Target, acylphosphatase from Planctomycetota: MQINNLYTINATFSGLVQGVGFRQSVLQIAQHFELKGRVKNLENGTVELIAEGYREKVDSFLKMVQNRFHNNITQLQVNVISSLGYVDYKIEY

Starting antibody, heavy-chain then light-chain variable domain, each numbered sequentially from its own first residue: VH: QVQLQQSGPGLVKPSQTLSLTCTVAGGSIDDVYYSWSWIRQPAGKGLEWIGRIFDTEATDYNPSLKSRVTISVDTSKNQFSLRLSSVTAEDTAVYYCARHSVFNTNNHSGMDVWGKGTTVTVSS VL: AIRMTQSPSSLSASVGDRVTITCQASQDIRSSLNWYQQKPGKAPKLLIYVASKLQTGVPSRFSGSGFGTDFTFTISSLQPEDIATYYCQQLYSFPLTFGQGTKLEIK

Modelled complex:
Amino acid sequence: MQINNLYTINATFSGLVQGVGFRQSVLQIAQHFELKGRVKNLENGTVELIAEGYREKVDSFLKMVQNRFHNNITQLQVNVISSLGYVDYKIEY
Amino acid sequence: QVQLQQSGPGLVKPSQTLSLTCTVAGGSIDDVYYSWSWIRQPAGKGLEWIGRIFDTEATDYNPSLKSRVTISVDTSKNQFSLRLSSVTAEDTAVYYCARHSVFNTNNHSGMDVWGKGTTVTVSS
Amino acid sequence: AIRMTQSPSSLSASVGDRVTITCQASQDIRSSLNWYQQKPGKAPKLLIYVASKLQTGVPSRFSGSGFGTDFTFTISSLQPEDIATYYCQQLYSFPLTFGQGTKLEIK
């Protein structure tokens, strides 16, 4: 079976990232790259996302998010994780 | 493994432009998991963040310097540069370039690789 | 800009002592705080990120804690090689700012 080509990240964005349209932009960009996962605000003021797809598409997605919100993002932390079985991309509340 | 190699003149006259270059060795400047910063430190004093650049040319500057500073990137040379115009004696400092790592395996969030520094003297 | 105030500005301690340095932010920065060590004539070295996480290769005698505006950096048992100036840095909002530094000396 062919799922060992999938690349999955957990990314946490710090800075002035809540209340600025960040999650909606992430959803839009993730859908453009046909990625699976989710994005949500955390109570500590950060935004956490999961993105899964081919490595090149995940990297392009992350680059586009950072470019669009570079003035808002002061720190970014990324972990490579195992697939979590998402079937679409969504905002979680 | 990744090293930052600084170059540029150490003596600059007042009102002129300070120009420094940082070359990334053992790694790539166009990696999505990094941004590239300049920091300075006057002798015996603290650290001041000047700004950062991404390989996409997106920049963020310290407002205290933004009218005089330009940070640029040349991905074909694996380099990023600092230009600071209209210098005065107050700009005398050691200037550092640094990599800001965003890739986290529990090890690499912050300015994790630094150049050795360039002492810049603005002499009247 | 967010001001970062370190205490004390300088400190003398004996080998084996527990050393504590504090850093106070002028506004809430959550956990977006790093600690650096700078030995004379050298570039700073990242020790701690996200207030409490230890950078790879950093000895376990170094630790950090805090959230919001008040942060603490601790050396559990001071070693001779720990003579340096220590800086905190906030990474919550631009411009990124450093504390003024704490110079640590051996008695």
């Amino acid at each position: 079976m062919q799922i060992n080509n999938l690349y999955t990240i957990n990314a946490t964005f710090s800075g002035l990232v809540q209340g600025v349209g960040f999650r909606q932009s992430v959803l839009q960009i993730a859908q453009h790259f046909e990625l699976k996962g989710r994005v949500k605000n955390l109570e500590n003021g950060t935004v956490e996302l999961i993105a899964e797809g081919y490595r090149e598409k995940v990297d392009s997605f992350l680059k586009m998010v950072q470019n669009r919100f570079h003035n808002n993002i002061t720190q970014l932390q990324v972990n490579v994780i195992s697939s979590l079985g998402y079937v679409d991309y969504k905002i979680e509340y | 493994q990744v090293q930052l190699q600084q170059s540029g003149p150490g003596l600059v006259k007042p009102s002129q432009t300070l120009s420094l270059t940082c070359t990334v060795a053992g790694g790539s400047i166009d990696d999505v998991y990094y941004s590239w910063s300049w920091i300075r430190q006057p002798a015996g004093k603290g650290l001041e963040w000047i700004g950062r650049i991404f390989d996409t040319e997106a920049t963020d500057y310290n407002p205290s310097l933004k009218s005089r500073v330009t940070i640029s990137v040349d991905t074909s040379k694996n380099q990023f540069s600092l230009r600071l115009s209209s210098v005065t004696a107050e700009d005398t400092a050691v200037y550092y370039c640094a990599r800001h790592s965003v890739f986290n395996t529990n090890n690499h969030s912050g300015m994790d690789v630094w150049g050795k520094g360039t002492t810049v003297t603005v002499s009247s | 800009a967010i001001r970062m105030t370190q205490s004390p500005s300088s400190l003398s301690a004996s080998v084996g002592d527990r050393v504590t340095i504090t850093c106070q932010a002028s506004q809430d920065i959550r956990s977006s705080l790093n600690w650096y060590q700078q030995k004379p004539g050298k570039a700073p070295k990242l020790l701690i990120y996200v207030a409490s996480k230890l950078q790879t290769g950093v000895p376990s005698r170094f630790s950090g804690s805090g959230f919001g505006t008040d942060f603490t950096f601790t050396i559990s048992s001071l070693q001779p090689e720990d003579i340096a100036t220590y800086y905190c840095q906030q990474l919550y909002s631009f411009p990124l700012t450093f504390g003024q530094g704490t110079k640590l000396e051996i008695k």

Every structure and every verdict on binding below was computed; none was measured in an experiment.

## Candidate 1: heavy-chain R52, V102 and T105

Three heavy-chain substitutions came together: R52->S in CDR-H2, and V102->I and T105->F in CDR-H3. By the score, this candidate was far inferior to the parent, which was kept. In the parent, the R52 side chain hydrogen-bonded to the backbone of target H70 and I73. V102 sat against target L76 and shared a backbone-to-backbone hydrogen bond with target V78, while T105 only grazed V78 and N79. The model gave no reliable placement for the new side chains. Serine is much shorter than arginine and uncharged, so losing R52's reach may have contributed, but the three effects cannot be separated.

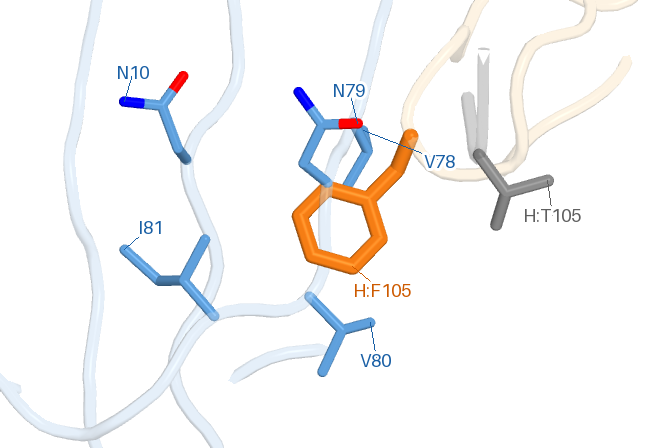
Heavy-chain T105->F laid onto the earlier design's pose, near target V78, N79 and V80, with the old side chain gray, the new one orange and target residues blue. These views use one predicted model apiece and draw its polar contacts as dashes; the description keeps to bonds found in a majority of the models.

## Candidate 2: light-chain S32

The only substitution was light-chain S32->N, in CDR-L1. Predicted binding was weaker, and the parent stayed in place. S32 had hydrogen-bonded to target Q75, a polar partner on a strand. Asparagine is polar too, so a loss of polarity cannot be the explanation. The candidate's pose was too uncertain to show what became of the contact, and the cause stays open.

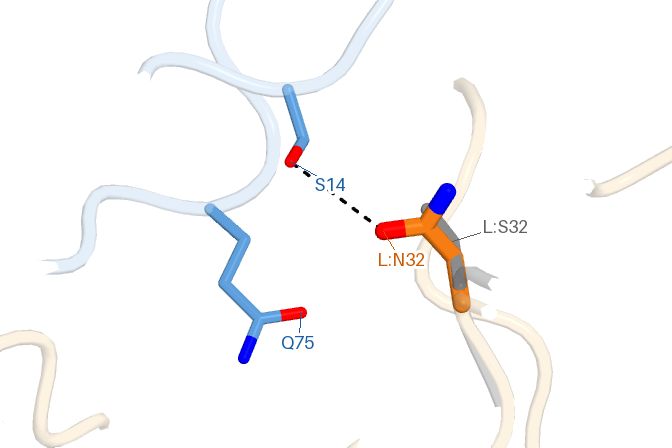
Light-chain S32->N beside target S14 and Q75.

## Candidate 3: heavy-chain V32, light-chain R30 and F94

This candidate combined heavy-chain V32->I in CDR-H1 with light-chain R30->W in CDR-L1 and F94->T in CDR-L3. The model judged it less likely to bind than the parent, so none of the three was carried forward. In the parent, V32 lay against target D59, L62 and K63, and its backbone hydrogen-bonded to Q66. The R30 side chain hydrogen-bonded to the backbone of target N44, and F94 covered target N71, I73 and T74. No trustworthy new contacts could be read. Threonine lacks phenylalanine's aromatic ring, which may have exposed that last patch, though the other two substitutions could be equally responsible.

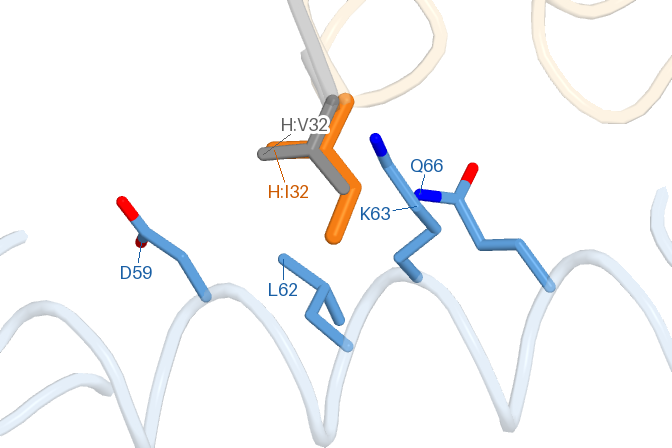
Heavy-chain V32->I laid onto the earlier design's pose, near target D59, L62, K63 and Q66.

## Candidate 4: heavy-chain D60, light-chain S32 and Y92

Here heavy-chain D60->N in CDR-H2 was joined by light-chain S32->N in CDR-L1 and Y92->L in CDR-L3. The combination ranked better than the parent and replaced it. D60 had hydrogen-bonded to target H70 and N71; N60 kept the bond to N71 and bonded to the backbone of H70. N32 held the hydrogen bond to target Q75 that S32 had made. At position 92 the link to target T74 ran through the binder's backbone, and it survived the change of side chain. Asparagine is neutral yet still able to hydrogen-bond, so the negative charge at 60 was probably dispensable. S32->N had ranked worse alone, and the gain cannot be assigned to any one of the three.

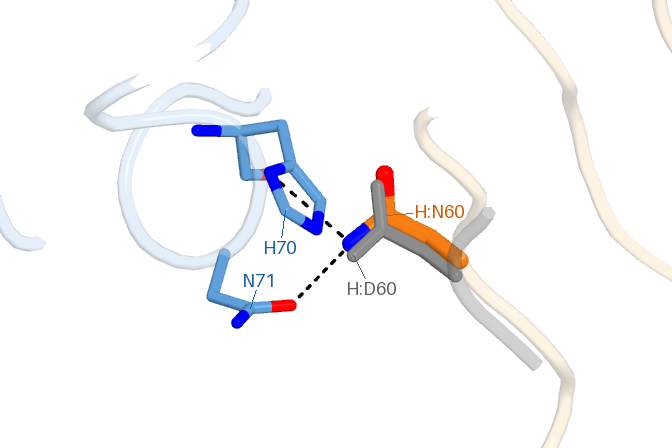
Heavy-chain D60->N beside target H70 and N71.

## Candidate 5: heavy-chain S101, light-chain S93

Heavy-chain S101->N in CDR-H3 was paired with light-chain S93->G in CDR-L3. The pair was computed to be favorable relative to the parent, and both substitutions were kept. Neither site offers an obvious reason. Residue 101 had no lasting contact with the target before or after, and residue 93 only brushed target T74 in both forms. Elsewhere, the side chain of heavy-chain T105 gained a hydrogen bond to the backbone of target V80, while heavy-chain F54 lost its contact with Q66. These shifts do not settle which substitution helped.

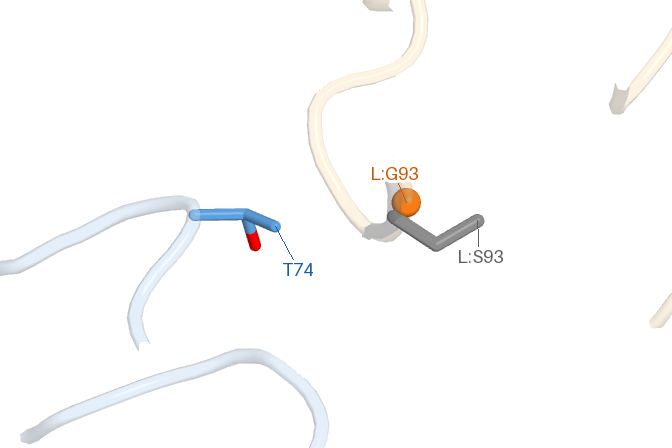
Light-chain S93->G beside target T74.

## Candidate 6: heavy-chain Y33, V102 and F103

Three heavy-chain substitutions were made at once: Y33->W in CDR-H1, with V102->Y and F103->M in CDR-H3. Predicted binding was weaker than the parent's, and the parent was retained. Y33 had hydrogen-bonded to target Y7 and D59 while resting on L62 and V78; W33 kept the L62 and V78 contacts but lost both hydrogen bonds. Y102 added contact with target Q75 and preserved the backbone bond to V78. M103 still touched V80 but no longer V78. Tryptophan has no hydroxyl, which may explain the missing bonds at 33, but the ranking belongs to all three changes.

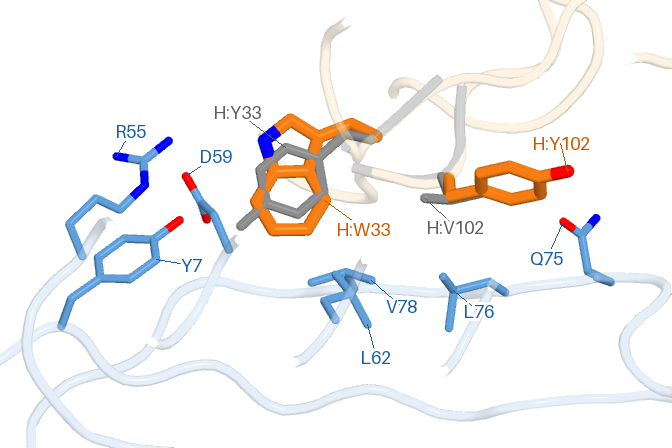
Heavy-chain Y33->W and V102->Y among target Y7, D59, L62, Q75, L76 and V78.

## Candidate 7: heavy-chain S35

Heavy-chain S35->Y, in CDR-H1, was tested alone. By the score it was superior to the parent and became the new one. S35 had made no lasting contact with the target, whereas Y35 both touched and hydrogen-bonded to target Q66. Around it, heavy-chain R52 gained a side-chain hydrogen bond to the backbone of T74, and F54 gained contact with K63 and Q66. There were losses as well: V32 left L62, and T56 gave up K63 and its hydrogen bond to N67. Tyrosine's size and its polar hydroxyl plausibly let it reach and engage Q66 where serine could not.

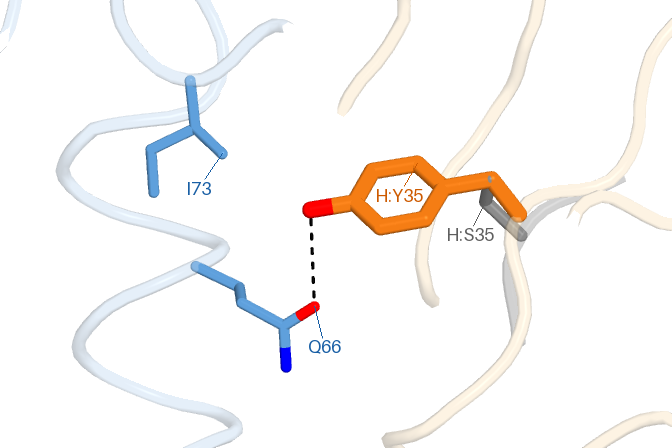
Heavy-chain S35->Y beside target Q66 and I73.

## Candidate 8: light-chain F94

Light-chain F94->Y, in CDR-L3, was the single substitution. The candidate ranked worse than the parent and was set aside. Its contacts alone would suggest otherwise: F94 had rested on target N71 and T74, and Y94 kept both, added I73, and formed a side-chain hydrogen bond to the backbone of I73. The contacts therefore do not explain the result. One possibility is that burying a polar hydroxyl here cost more than the new bond returned.

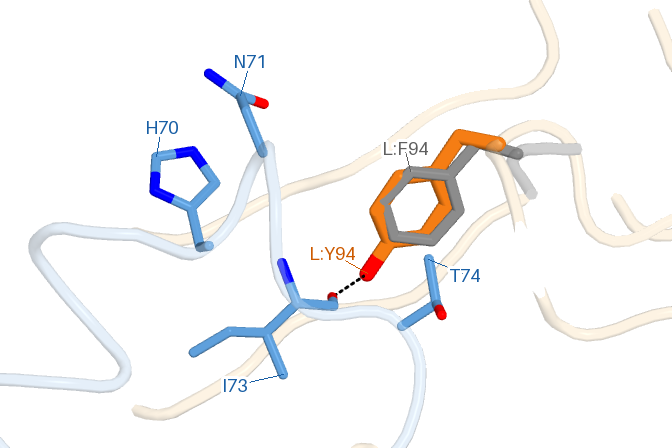
Light-chain F94->Y among target N71, I73 and T74.

## Candidate 9: heavy-chain Y35

The next candidate returned to CDR-H1 with heavy-chain Y35->L. The model considered it less likely to bind, and Y35 stayed in the parent. L35 lost both the contact and the hydrogen bond with target Q66. Heavy-chain F54 moved off K63 and N67 and onto H70, and D55 lost contact with K63. In partial compensation, D30 formed a salt bridge with K63 and V32 regained L62. Leucine cannot hydrogen-bond through its side chain, so it was probably a poor partner for the polar Q66.

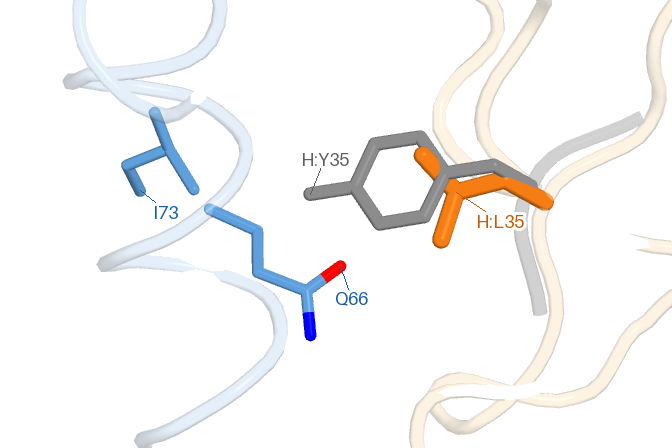
Heavy-chain Y35->L beside target Q66 and I73.

## Candidate 10: heavy-chain V102

Heavy-chain V102->A, in CDR-H3, was made by itself. It was computed to be favorable, and A102 was carried forward. The local contacts were unchanged in kind: A102 still touched target L76 and kept the backbone-to-backbone hydrogen bond with V78. Nearby, the backbone of heavy-chain T105 gained a hydrogen bond to target N79. Alanine is smaller than valine, so it may have eased crowding where the loop runs beside the target strand.

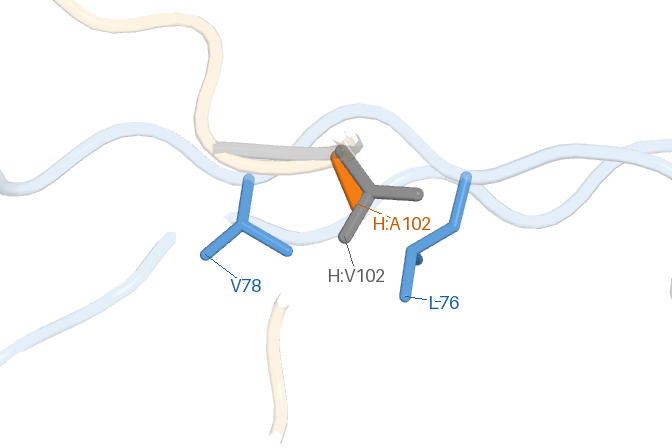
Heavy-chain V102->A beside target L76 and V78.

## Candidate 11: light-chain G93

Light-chain G93->N, in CDR-L3, was the only substitution. It ranked level with the parent, which was kept. G93 had done little more than skim target T74. N93 instead reached target L16, and neighboring light-chain L92 gained contact with L16 too. A polar asparagine probably gains little from lying against a hydrophobic leucine, which would fit the lack of change.

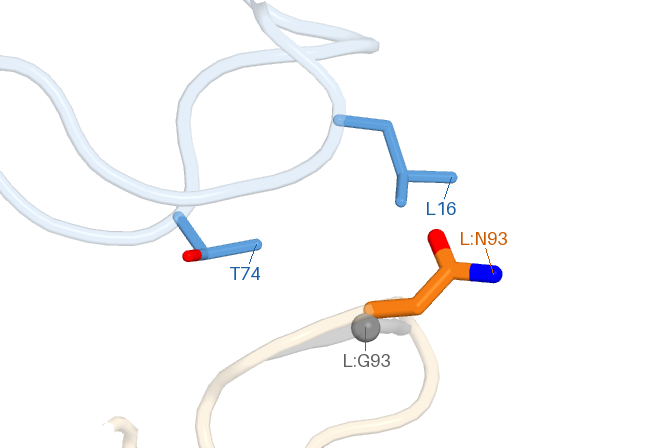
Light-chain G93->N near target L16 and T74.

## Candidate 12: heavy-chain F54 and A102

Heavy-chain F54->L in CDR-H2 was combined with A102->V in CDR-H3. Predicted binding was far weaker, and the parent kept both of its residues. F54 had covered target K63, Q66 and N67; L54 held only Q66. V102 retained the L76 contact and the backbone bond to V78, but the T105 backbone lost its bond to N79. D55 also lost a hydrogen bond to N67, while Y33 gained one to D59. Leucine is smaller than phenylalanine and not aromatic, so it may have covered the helix less well. Valine at 102 had already ranked below alanine, but the share owed to each substitution is unknown.

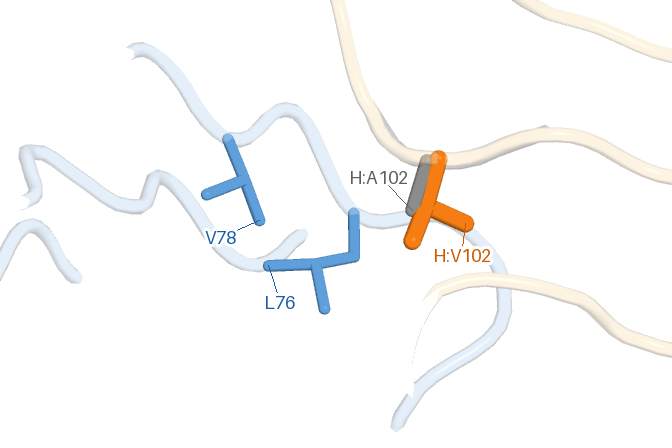
Heavy-chain A102->V beside target L76 and V78.

## Candidate 13: light-chain F94

Light-chain F94->L, in CDR-L3, was tried alone. This candidate was far inferior by the score, and F94 remained. L94 still touched target N71 and T74 but lost I73. Over on the heavy chain, N104 lost contact with Q77, and T105 lost its hydrogen bonds to N79 and the backbone of V80. The smaller, non-aromatic side chain likely filled this patch less completely.

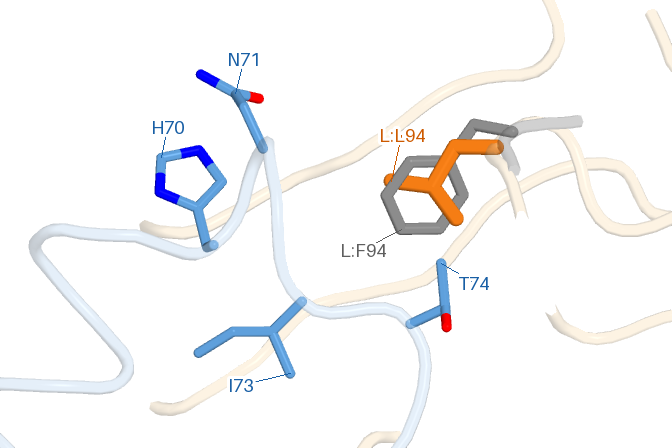
Light-chain F94->L among target N71, I73 and T74.

## Candidate 14: heavy-chain F103 and T105, light-chain L96

Heavy-chain F103->Y and T105->A, both in CDR-H3, were combined with light-chain L96->G in CDR-L3. The combination ranked worse, leaving the parent unchanged. Y103 still met target V80. A105 lost both hydrogen bonds, the backbone one to N79 and the side-chain one to the backbone of V80, and G96 lost L96's contact with T74. Alanine has no hydroxyl to replace threonine's side-chain bond, a likely part of the cost, though the other changes may share it.

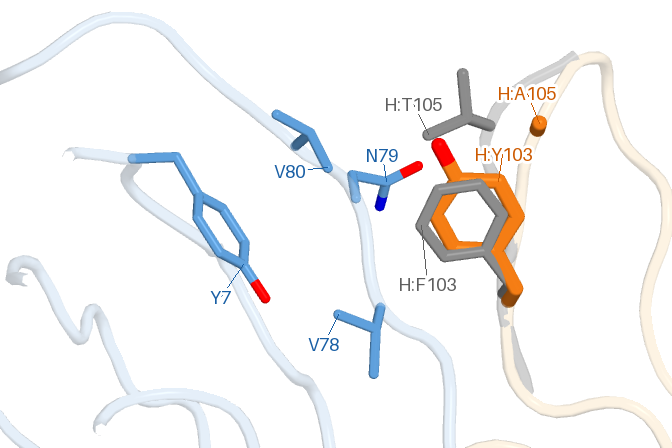
Heavy-chain F103->Y and T105->A near target V78, N79 and V80.

## Candidate 15: light-chain L92

Light-chain L92->M, in CDR-L3, stood alone. The score put it on a par with the parent, and L92 was kept. L92 had rested on target G15; M92 made only fleeting contact with G15 and T74. Heavy-chain Y35 gained contact with L76, and R52 with T74. Both residues are hydrophobic and similar in size, which may be why so little changed.

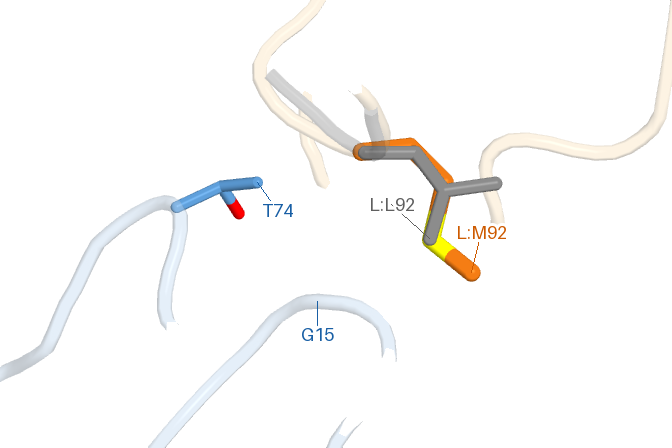
Light-chain L92->M beside target G15 and T74.

## What this target wants from a binder

The best design overall was the parent established by heavy-chain V102->A, which ranked far better than the starting antibody. It carries heavy-chain S35->Y, D60->N, S101->N and V102->A, and light-chain S32->N, Y92->L and S93->G.

Final design: VH: QVQLQQSGPGLVKPSQTLSLTCTVAGGSIDDVYYYWSWIRQPAGKGLEWIGRIFDTEATNYNPSLKSRVTISVDTSKNQFSLRLSSVTAEDTAVYYCARHNAFNTNNHSGMDVWGKGTTVTVSS VL: AIRMTQSPSSLSASVGDRVTITCQASQDIRSNLNWYQQKPGKAPKLLIYVASKLQTGVPSRFSGSGFGTDFTFTISSLQPEDIATYYCQQLLGFPLTFGQGTKLEIK

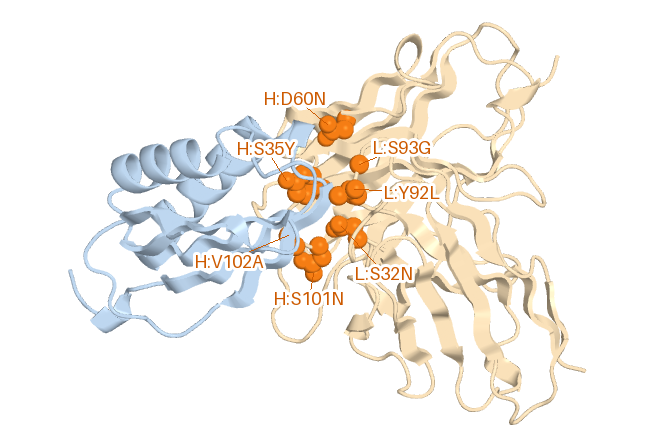
The whole final complex, with the target pale blue, the binder pale orange and the side chains that differ from the start shown as orange spheres.

The predictions favor an aromatic, hydrogen-bonding side chain at heavy-chain 35, facing target Q66: tyrosine outranked both serine and leucine in single substitutions. At heavy-chain 102, beside L76 and V78, they favor a small residue. Alanine beat valine directly, and bulkier choices appeared only in losing combinations. Light-chain 94 calls for phenylalanine over N71, I73 and T74, since tyrosine and leucine each ranked worse alone.

Other preferences are less certain because substitutions were grouped. Keeping heavy-chain R52, Y33, F54 and T105 looks prudent, as does keeping light-chain R30 and L96; every candidate that altered them lost ground. Asparagine at heavy-chain 60 suits H70 and N71 in the model, but its own contribution was never isolated. Light-chain S32->N lost alone and gained in company, so its value is unresolved. Heavy-chain D30 and D55 form modelled salt bridges with target K63; neither was varied, but their negative charge is a sensible feature to preserve.

Light-chain 92 and 93 appear more tolerant, with leucine and methionine level at one, glycine and asparagine at the other. What the predictions advise against is bulk at heavy-chain 102, loss of the tyrosine at 35, and any replacement of light-chain F94 chosen only because it adds a contact.